Interviewer: The target is a bacterial alpha-D-phosphohexomutase C-terminal domain-containing protein, possibly just one domain of it: MLNYSLFPSSGEINSKLDHPKAAIDRVFLAYEAAAENIDYTDGISMEFADWRFNLRSSNTEPVVRLNVESRGDEALMQEKITAILALLRG

The starting binder is a nanobody: QVQLVESGGGMVQPGGSLRLSCAASGFTISKHLTSWVRRAPGKGPEWVSTIYPFSGLTYYADSVKGRFTISRDNAKNTLYLQMNSLKPEDTALYYCARTRGGARGGLRPIHWGQGTQVTVSS

Modelled complex:
Amino acid sequence: MLNYSLFPSSGEINSKLDHPKAAIDRVFLAYEAAAENIDYTDGISMEFADWRFNLRSSNTEPVVRLNVESRGDEALMQEKITAILALLRG
Amino acid sequence: QVQLVESGGGMVQPGGSLRLSCAASGFTISKHLTSWVRRAPGKGPEWVSTIYPFSGLTYYADSVKGRFTISRDNAKNTLYLQMNSLKPEDTALYYCARTRGGARGGLRPIHWGQGTQVTVSS
Repeated sequence: MLNYSLFPSSGEINSKLDHPKAAIDRVFLAYEAAAENIDYTDGISMEFADWRFNLRSSNTEPVVRLNVESRGDEALMQEKITAILALLRG
Repeated sequence: QVQLVESGGGMVQPGGSLRLSCAASGFTISKHLTSWVRRAPGKGPEWVSTIYPFSGLTYYADSVKGRFTISRDNAKNTLYLQMNSLKPEDTALYYCARTRGGARGGLRPIHWGQGTQVTVSS
């Protein structure tokens, strides 16, 4: 094991959706209870023990922007990306 | 620290109207899932209506659809329930609640107030 200080990051993943804020509501409801910290400064950011995400909508386009990071765990990051994208699409 | 204070209840005849208010402090209502729940005499809690934090979408129990309207004033941090065409079966103690969602949409109240009584009788 070389270095757990590395934080795999998805970068910004954009999803074009018919109802961006309703999609954000679905993700919020799915993860709110498990989050260790929630910040509302830029959309929603939720932090968990080994991963975090930020989710925000565009004011000008029907797009939701997702960013996911993990603590040295690429598989966890990919798992959460997949799960959150599924919630966003309904 | 979190407080929810309901008001606006009272006695009305069938067909009447009331507007309930819920002043919230200690949290921002526009960033949380908030609901109205009622408890009729001798019965358990019944969900009435919910407003979603980011979309502003509203949902209602079938028993109140078309008669009740949930809304909020974010500047006043206050939740409202407009109740029209009231029926005797609407008689209940009405609570506003901060609710927490679950993975598959379960709604779980985590804070609520003391409630405001609504009595509908002739």

How does it sit on the target?

Designer: It has no reliable predicted placement. All structures and binding outcomes here are computed rather than measured. Residues are numbered sequentially along each chain, without an antibody scheme, and every mutation is in the binder.

Interviewer: What does Y52K+F54L do in CDR2?

Designer: It ranks lower than the start, which remains our template, the best design so far. Two aromatic rings give way to a charged chain and a smaller hydrophobe, but no dependable contacts explain the result.

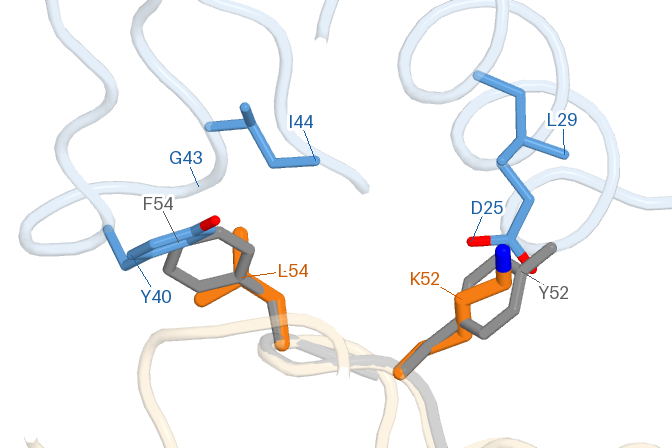
Y52K+F54L near target D25, L29 and Y40, with the old binder overlaid on the new pose, old side chains gray, new ones orange and target residues blue. Each close-up shows one of several predicted models, with close polar atoms joined by dashes; the text goes by what most predictions agree on, which may be fewer bonds.

Interviewer: And P53A+S55R, in the same loop?

Designer: That candidate ranks worse. Losing proline may loosen the loop, and arginine adds bulk and charge, though the placement stays uncertain.

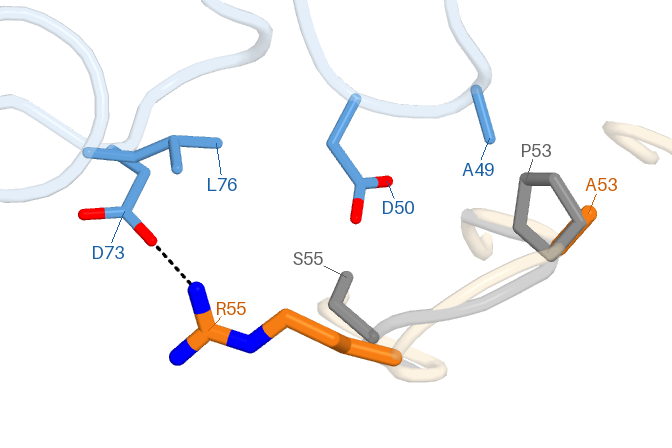
P53A+S55R near target A49, D50, D73 and L76, with the old binder overlaid on the new pose.

Interviewer: What about G102M+R104F in CDR3?

Designer: It is predicted to be harmless, with no gain, so the template stays. Two added hydrophobic side chains leave the pose unresolved.

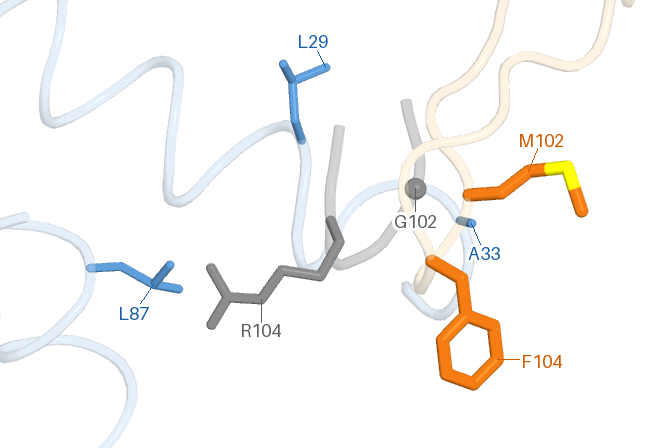
G102M+R104F with target L29, A33 and L87.

Interviewer: How does Y52N+P53E fare?

Designer: The calculation disfavors it. CDR2 becomes more polar and probably more flexible, but there is still no trustworthy interface to interpret.

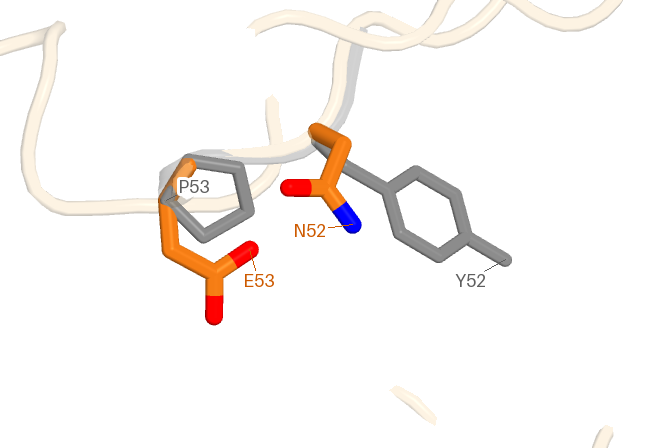
Y52N+P53E, with the old binder overlaid on the new pose and no target residue near enough to draw.

Interviewer: And P53Y+R104V?

Designer: It is expected to hurt. CDR2 gains a large ring and CDR3 loses a charge, yet the binder finds no definite position.

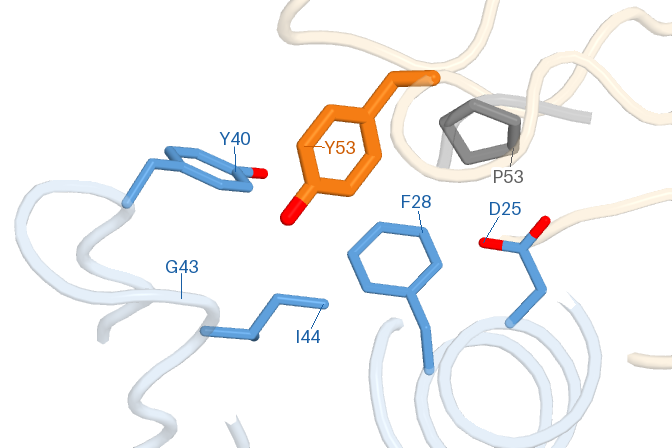
P53Y with target D25, F28, Y40 and I44.

Interviewer: What about Y52T+P53G?

Designer: It ranks lower. Both residues shrink and glycine frees the backbone; with the pose in doubt, the cause is unclear.

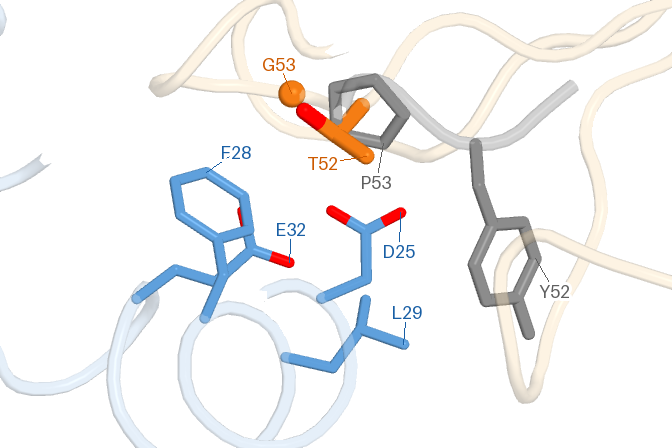
Y52T+P53G with target D25, F28, L29 and E32.

Interviewer: What happens with Y52F+R100Q?

Designer: It ranks far higher and becomes the template. The binder now has a well-defined pose along a target helix: its F52 rests against target D25, F28 and L29, and its Q100 against target A33. Removing tyrosine's hydroxyl plausibly suits that largely hydrophobic patch, though this candidate cannot separate the two mutations.

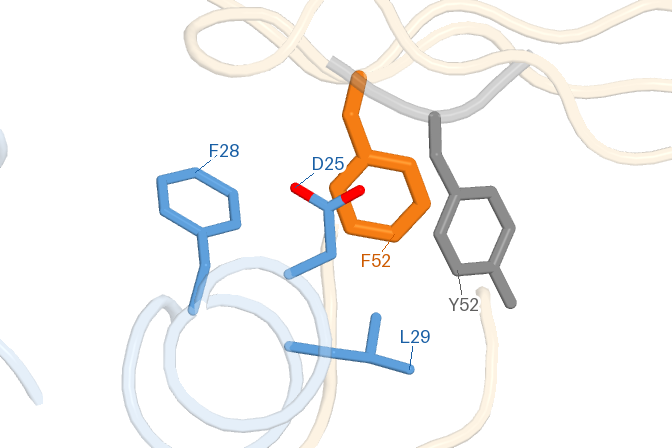
Y52F with target D25, F28 and L29.

Interviewer: From there, L57Y+G102V?

Designer: The pair is predicted to be harmful. In CDR2, L57 lies against target K21 and A22, while tyrosine keeps only K21. In CDR3, G102 grazes target L29, A30 and A33, and valine only L29. The larger residues may fit less closely against the helix.

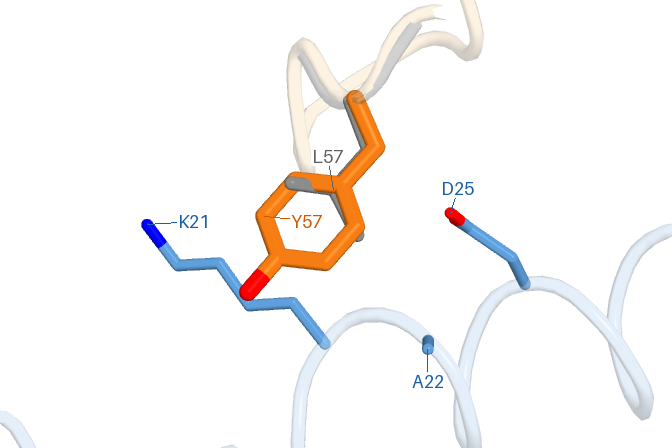
L57Y with target K21, A22 and D25.

Interviewer: And L57W+A103V?

Designer: It ranks worse. Tryptophan keeps target A22 but trades K21 for H19, and valine firms up a faint contact with target A30. The pose shifts, adding hydrogen bonds to target D25 and E32, while binder L33 and F52 leave target F28 and binder F54 leaves target G43. These mixed changes give no single explanation.

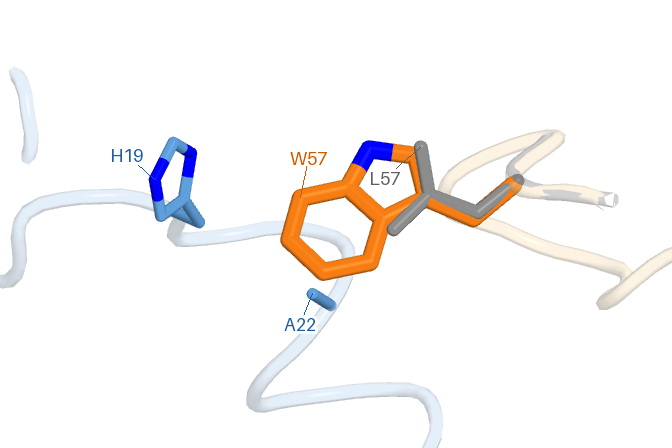
L57W near target H19 and A22, with the old binder overlaid on the new pose.

Interviewer: How about P53A+G106F?

Designer: It ranks far lower. In the template, P53 sits against target F28 and G106 brushes target L29; afterward, the placement is no longer reliable. Proline's rigidity may shape CDR2, or phenylalanine may crowd CDR3, or both.

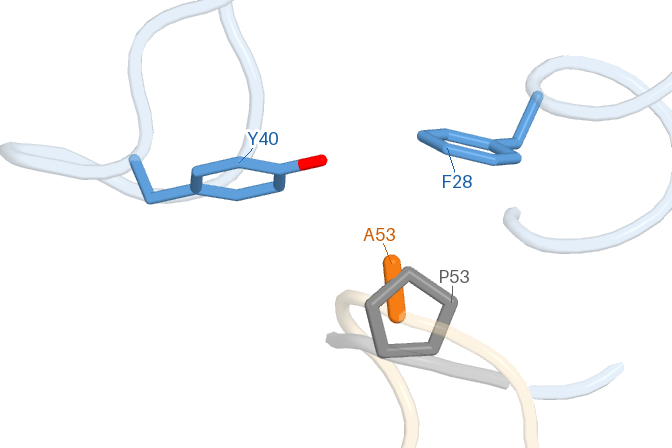
P53A with target F28 and Y40.

Interviewer: What does Q100R+I110V do?

Designer: It ranks about level, and the template is kept. The restored arginine meets target A33 as glutamine does, and neither residue at binder position 110 contacts the target consistently. This suggests Y52F supplies most of the earlier gain, although the accompanying I110V makes the comparison imperfect.

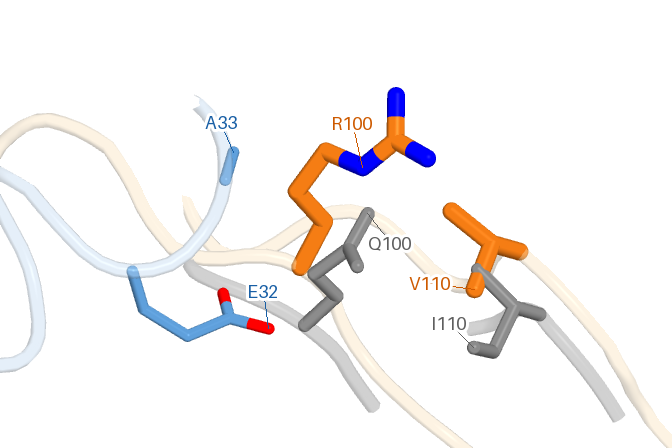
Q100R+I110V with target E32 and A33.

Interviewer: And F54M+L57Q?

Designer: The calculation disfavors it. Binder F54 reaches beyond the helix to target Y40 in a loop, G43, and I44 in a strand; methionine retains only Y40. Glutamine at 57 keeps target K21 but loses A22. A broad ring and a branched hydrophobe probably cover these surfaces better than flexible chains.

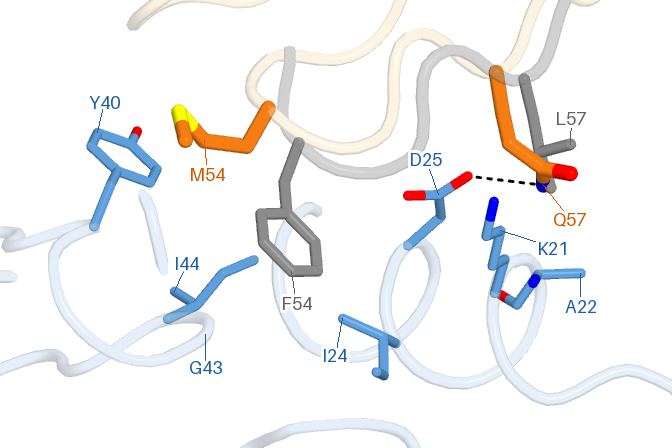
F54M+L57Q with target K21, A22, Y40, G43 and I44.

Interviewer: What about F52N+Y59H?

Designer: It is expected to hurt. Asparagine keeps target D25 but loses the hydrophobic F28 and L29. Binder Y59 touches and hydrogen-bonds to target D25, whereas the shorter histidine makes no lasting contact. The binder shifts and gains hydrogen bonds elsewhere, apparently without making up for the losses.

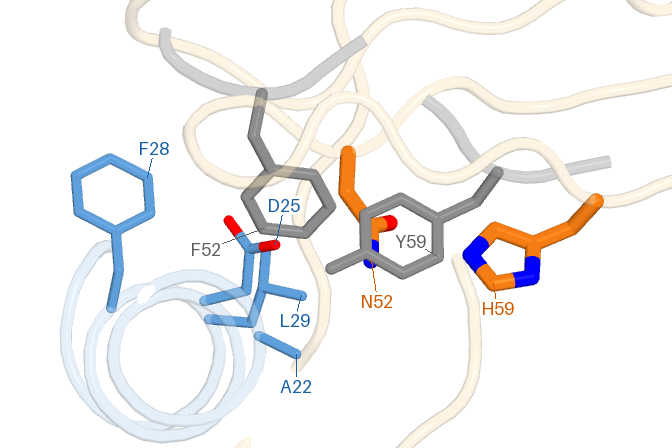
F52N+Y59H with target A22, D25, F28 and L29.

Interviewer: How does K31N+T99L fare?

Designer: It ranks far better and is the new template. In CDR1, K31's backbone hydrogen bond to target Y40 gives way to packing by asparagine. In CDR3, L99 just reaches target E32, where threonine has no regular contact.

Elsewhere, binder L33 moves from target F28 to L29, binder P53 gains contact with target D25, and the F54 backbone hydrogen-bonds to that aspartate. Binder F52 loses target F28, and F54 loses target G43. The benefit may come from this reseating of the loops, but neither mutation can be credited alone.

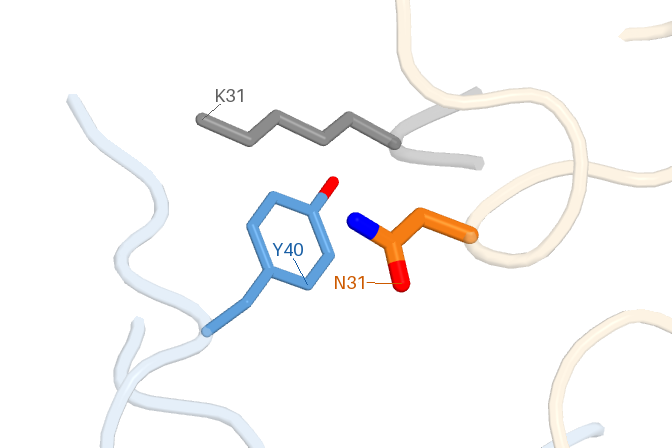
K31N with target Y40.

Interviewer: And G102T+R104G?

Designer: It is predicted to be harmless but no help, so it is not carried forward. Threonine loses G102's backbone hydrogen bond with target L29, suggesting that bond is dispensable or its loss is offset. Position 104 has no persistent contact either way.

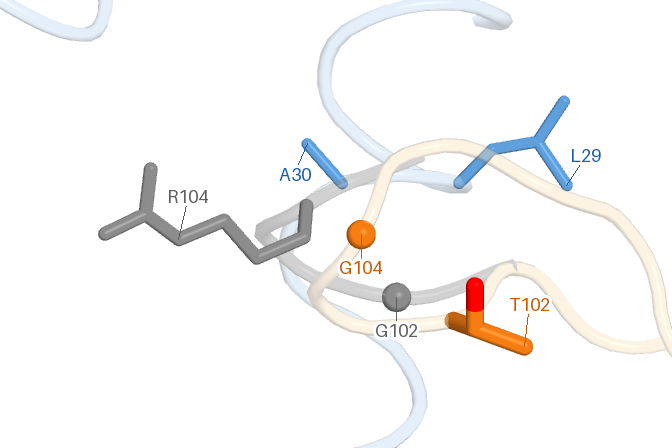
G102T+R104G with target L29 and A30.

Interviewer: What about S30G+F52L?

Designer: That candidate ranks lower. Binder F52 spans target D25 and L29, while leucine reaches only D25. Position 30 makes no stable contact before or after, so the missing ring is the likelier cause, though glycine could also loosen CDR1.

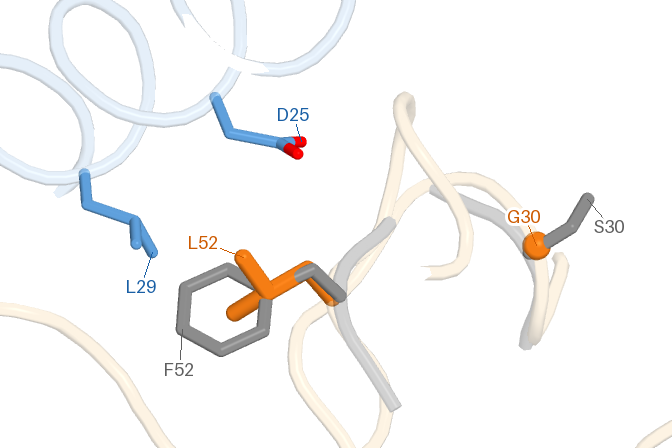
S30G+F52L with target D25 and L29.

Interviewer: And P53L+S55G?

Designer: The calculation strongly disfavors it. Binder P53 nestles against target D25 and F28, while S55 touches target K21 and A22 and hydrogen-bonds to D25 through both backbone and side chain. With both replaced, the pose becomes uncertain, plausibly because the loop loses its stiffening ring and a bonding hydroxyl together.

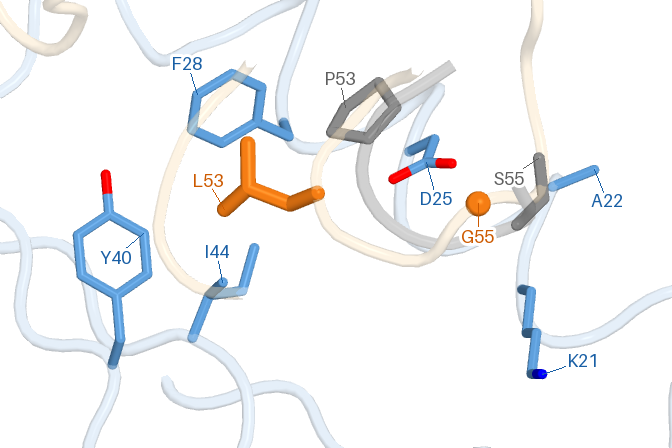
P53L+S55G with target K21, A22, D25 and F28.

Interviewer: Which design ranks highest overall?

Designer: The one carrying K31N+Y52F+T99L+R100Q, which ranks far above the start and has a confidently predicted interface: QVQLVESGGGMVQPGGSLRLSCAASGFTISNHLTSWVRRAPGKGPEWVSTIFPFSGLTYYADSVKGRFTISRDNAKNTLYLQMNSLKPEDTALYYCARLQGGARGGLRPIHWGQGTQVTVSS

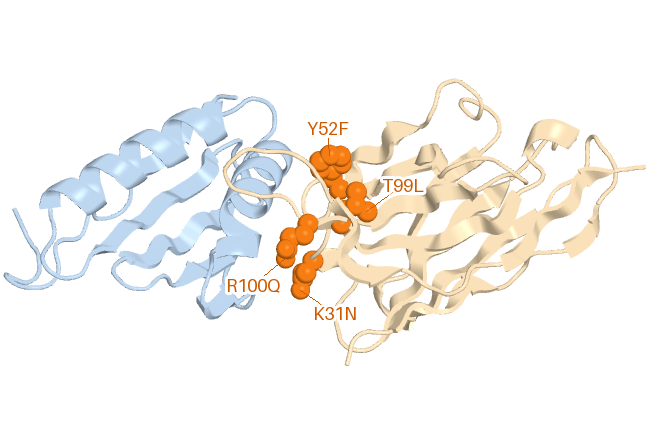
The whole final complex, with the target pale blue, the binder pale orange and side chains that differ from the start as orange spheres.

Interviewer: What does this target want from a binder?

Designer: The predictions favor an interface centered on CDR2, lying along the target helix from K21 to A33. At binder position 52 they favor phenylalanine, a ring without a hydroxyl, against target D25 and L29. Next come a rigid P53 against target D25 and F28, and an aromatic F54 among target I24, F28, Y40 and I44. A small hydrogen-bond donor, S55, joins the F54 backbone in engaging target D25.

Around that core, binder N31 meets target Y40 and hydrophobic binder L33 covers target L29. The acidic target E32 takes a hydrogen bond from binder H32 and a salt bridge from R98, though no candidate varies positions 32, 33 or 98. N31 and L99 are favored as a pair. Position 100 appears to accept glutamine or arginine, and 104 and 110 look tolerant.

The predictions argue against smaller or more polar residues at 52, losing the ring at 54, swapping L57 for an aromatic or glutamine, and replacing P53 or S55. Each of those warnings rests on paired mutations, so the firmest lesson is to preserve the shape and chemistry of this CDR2 as a unit.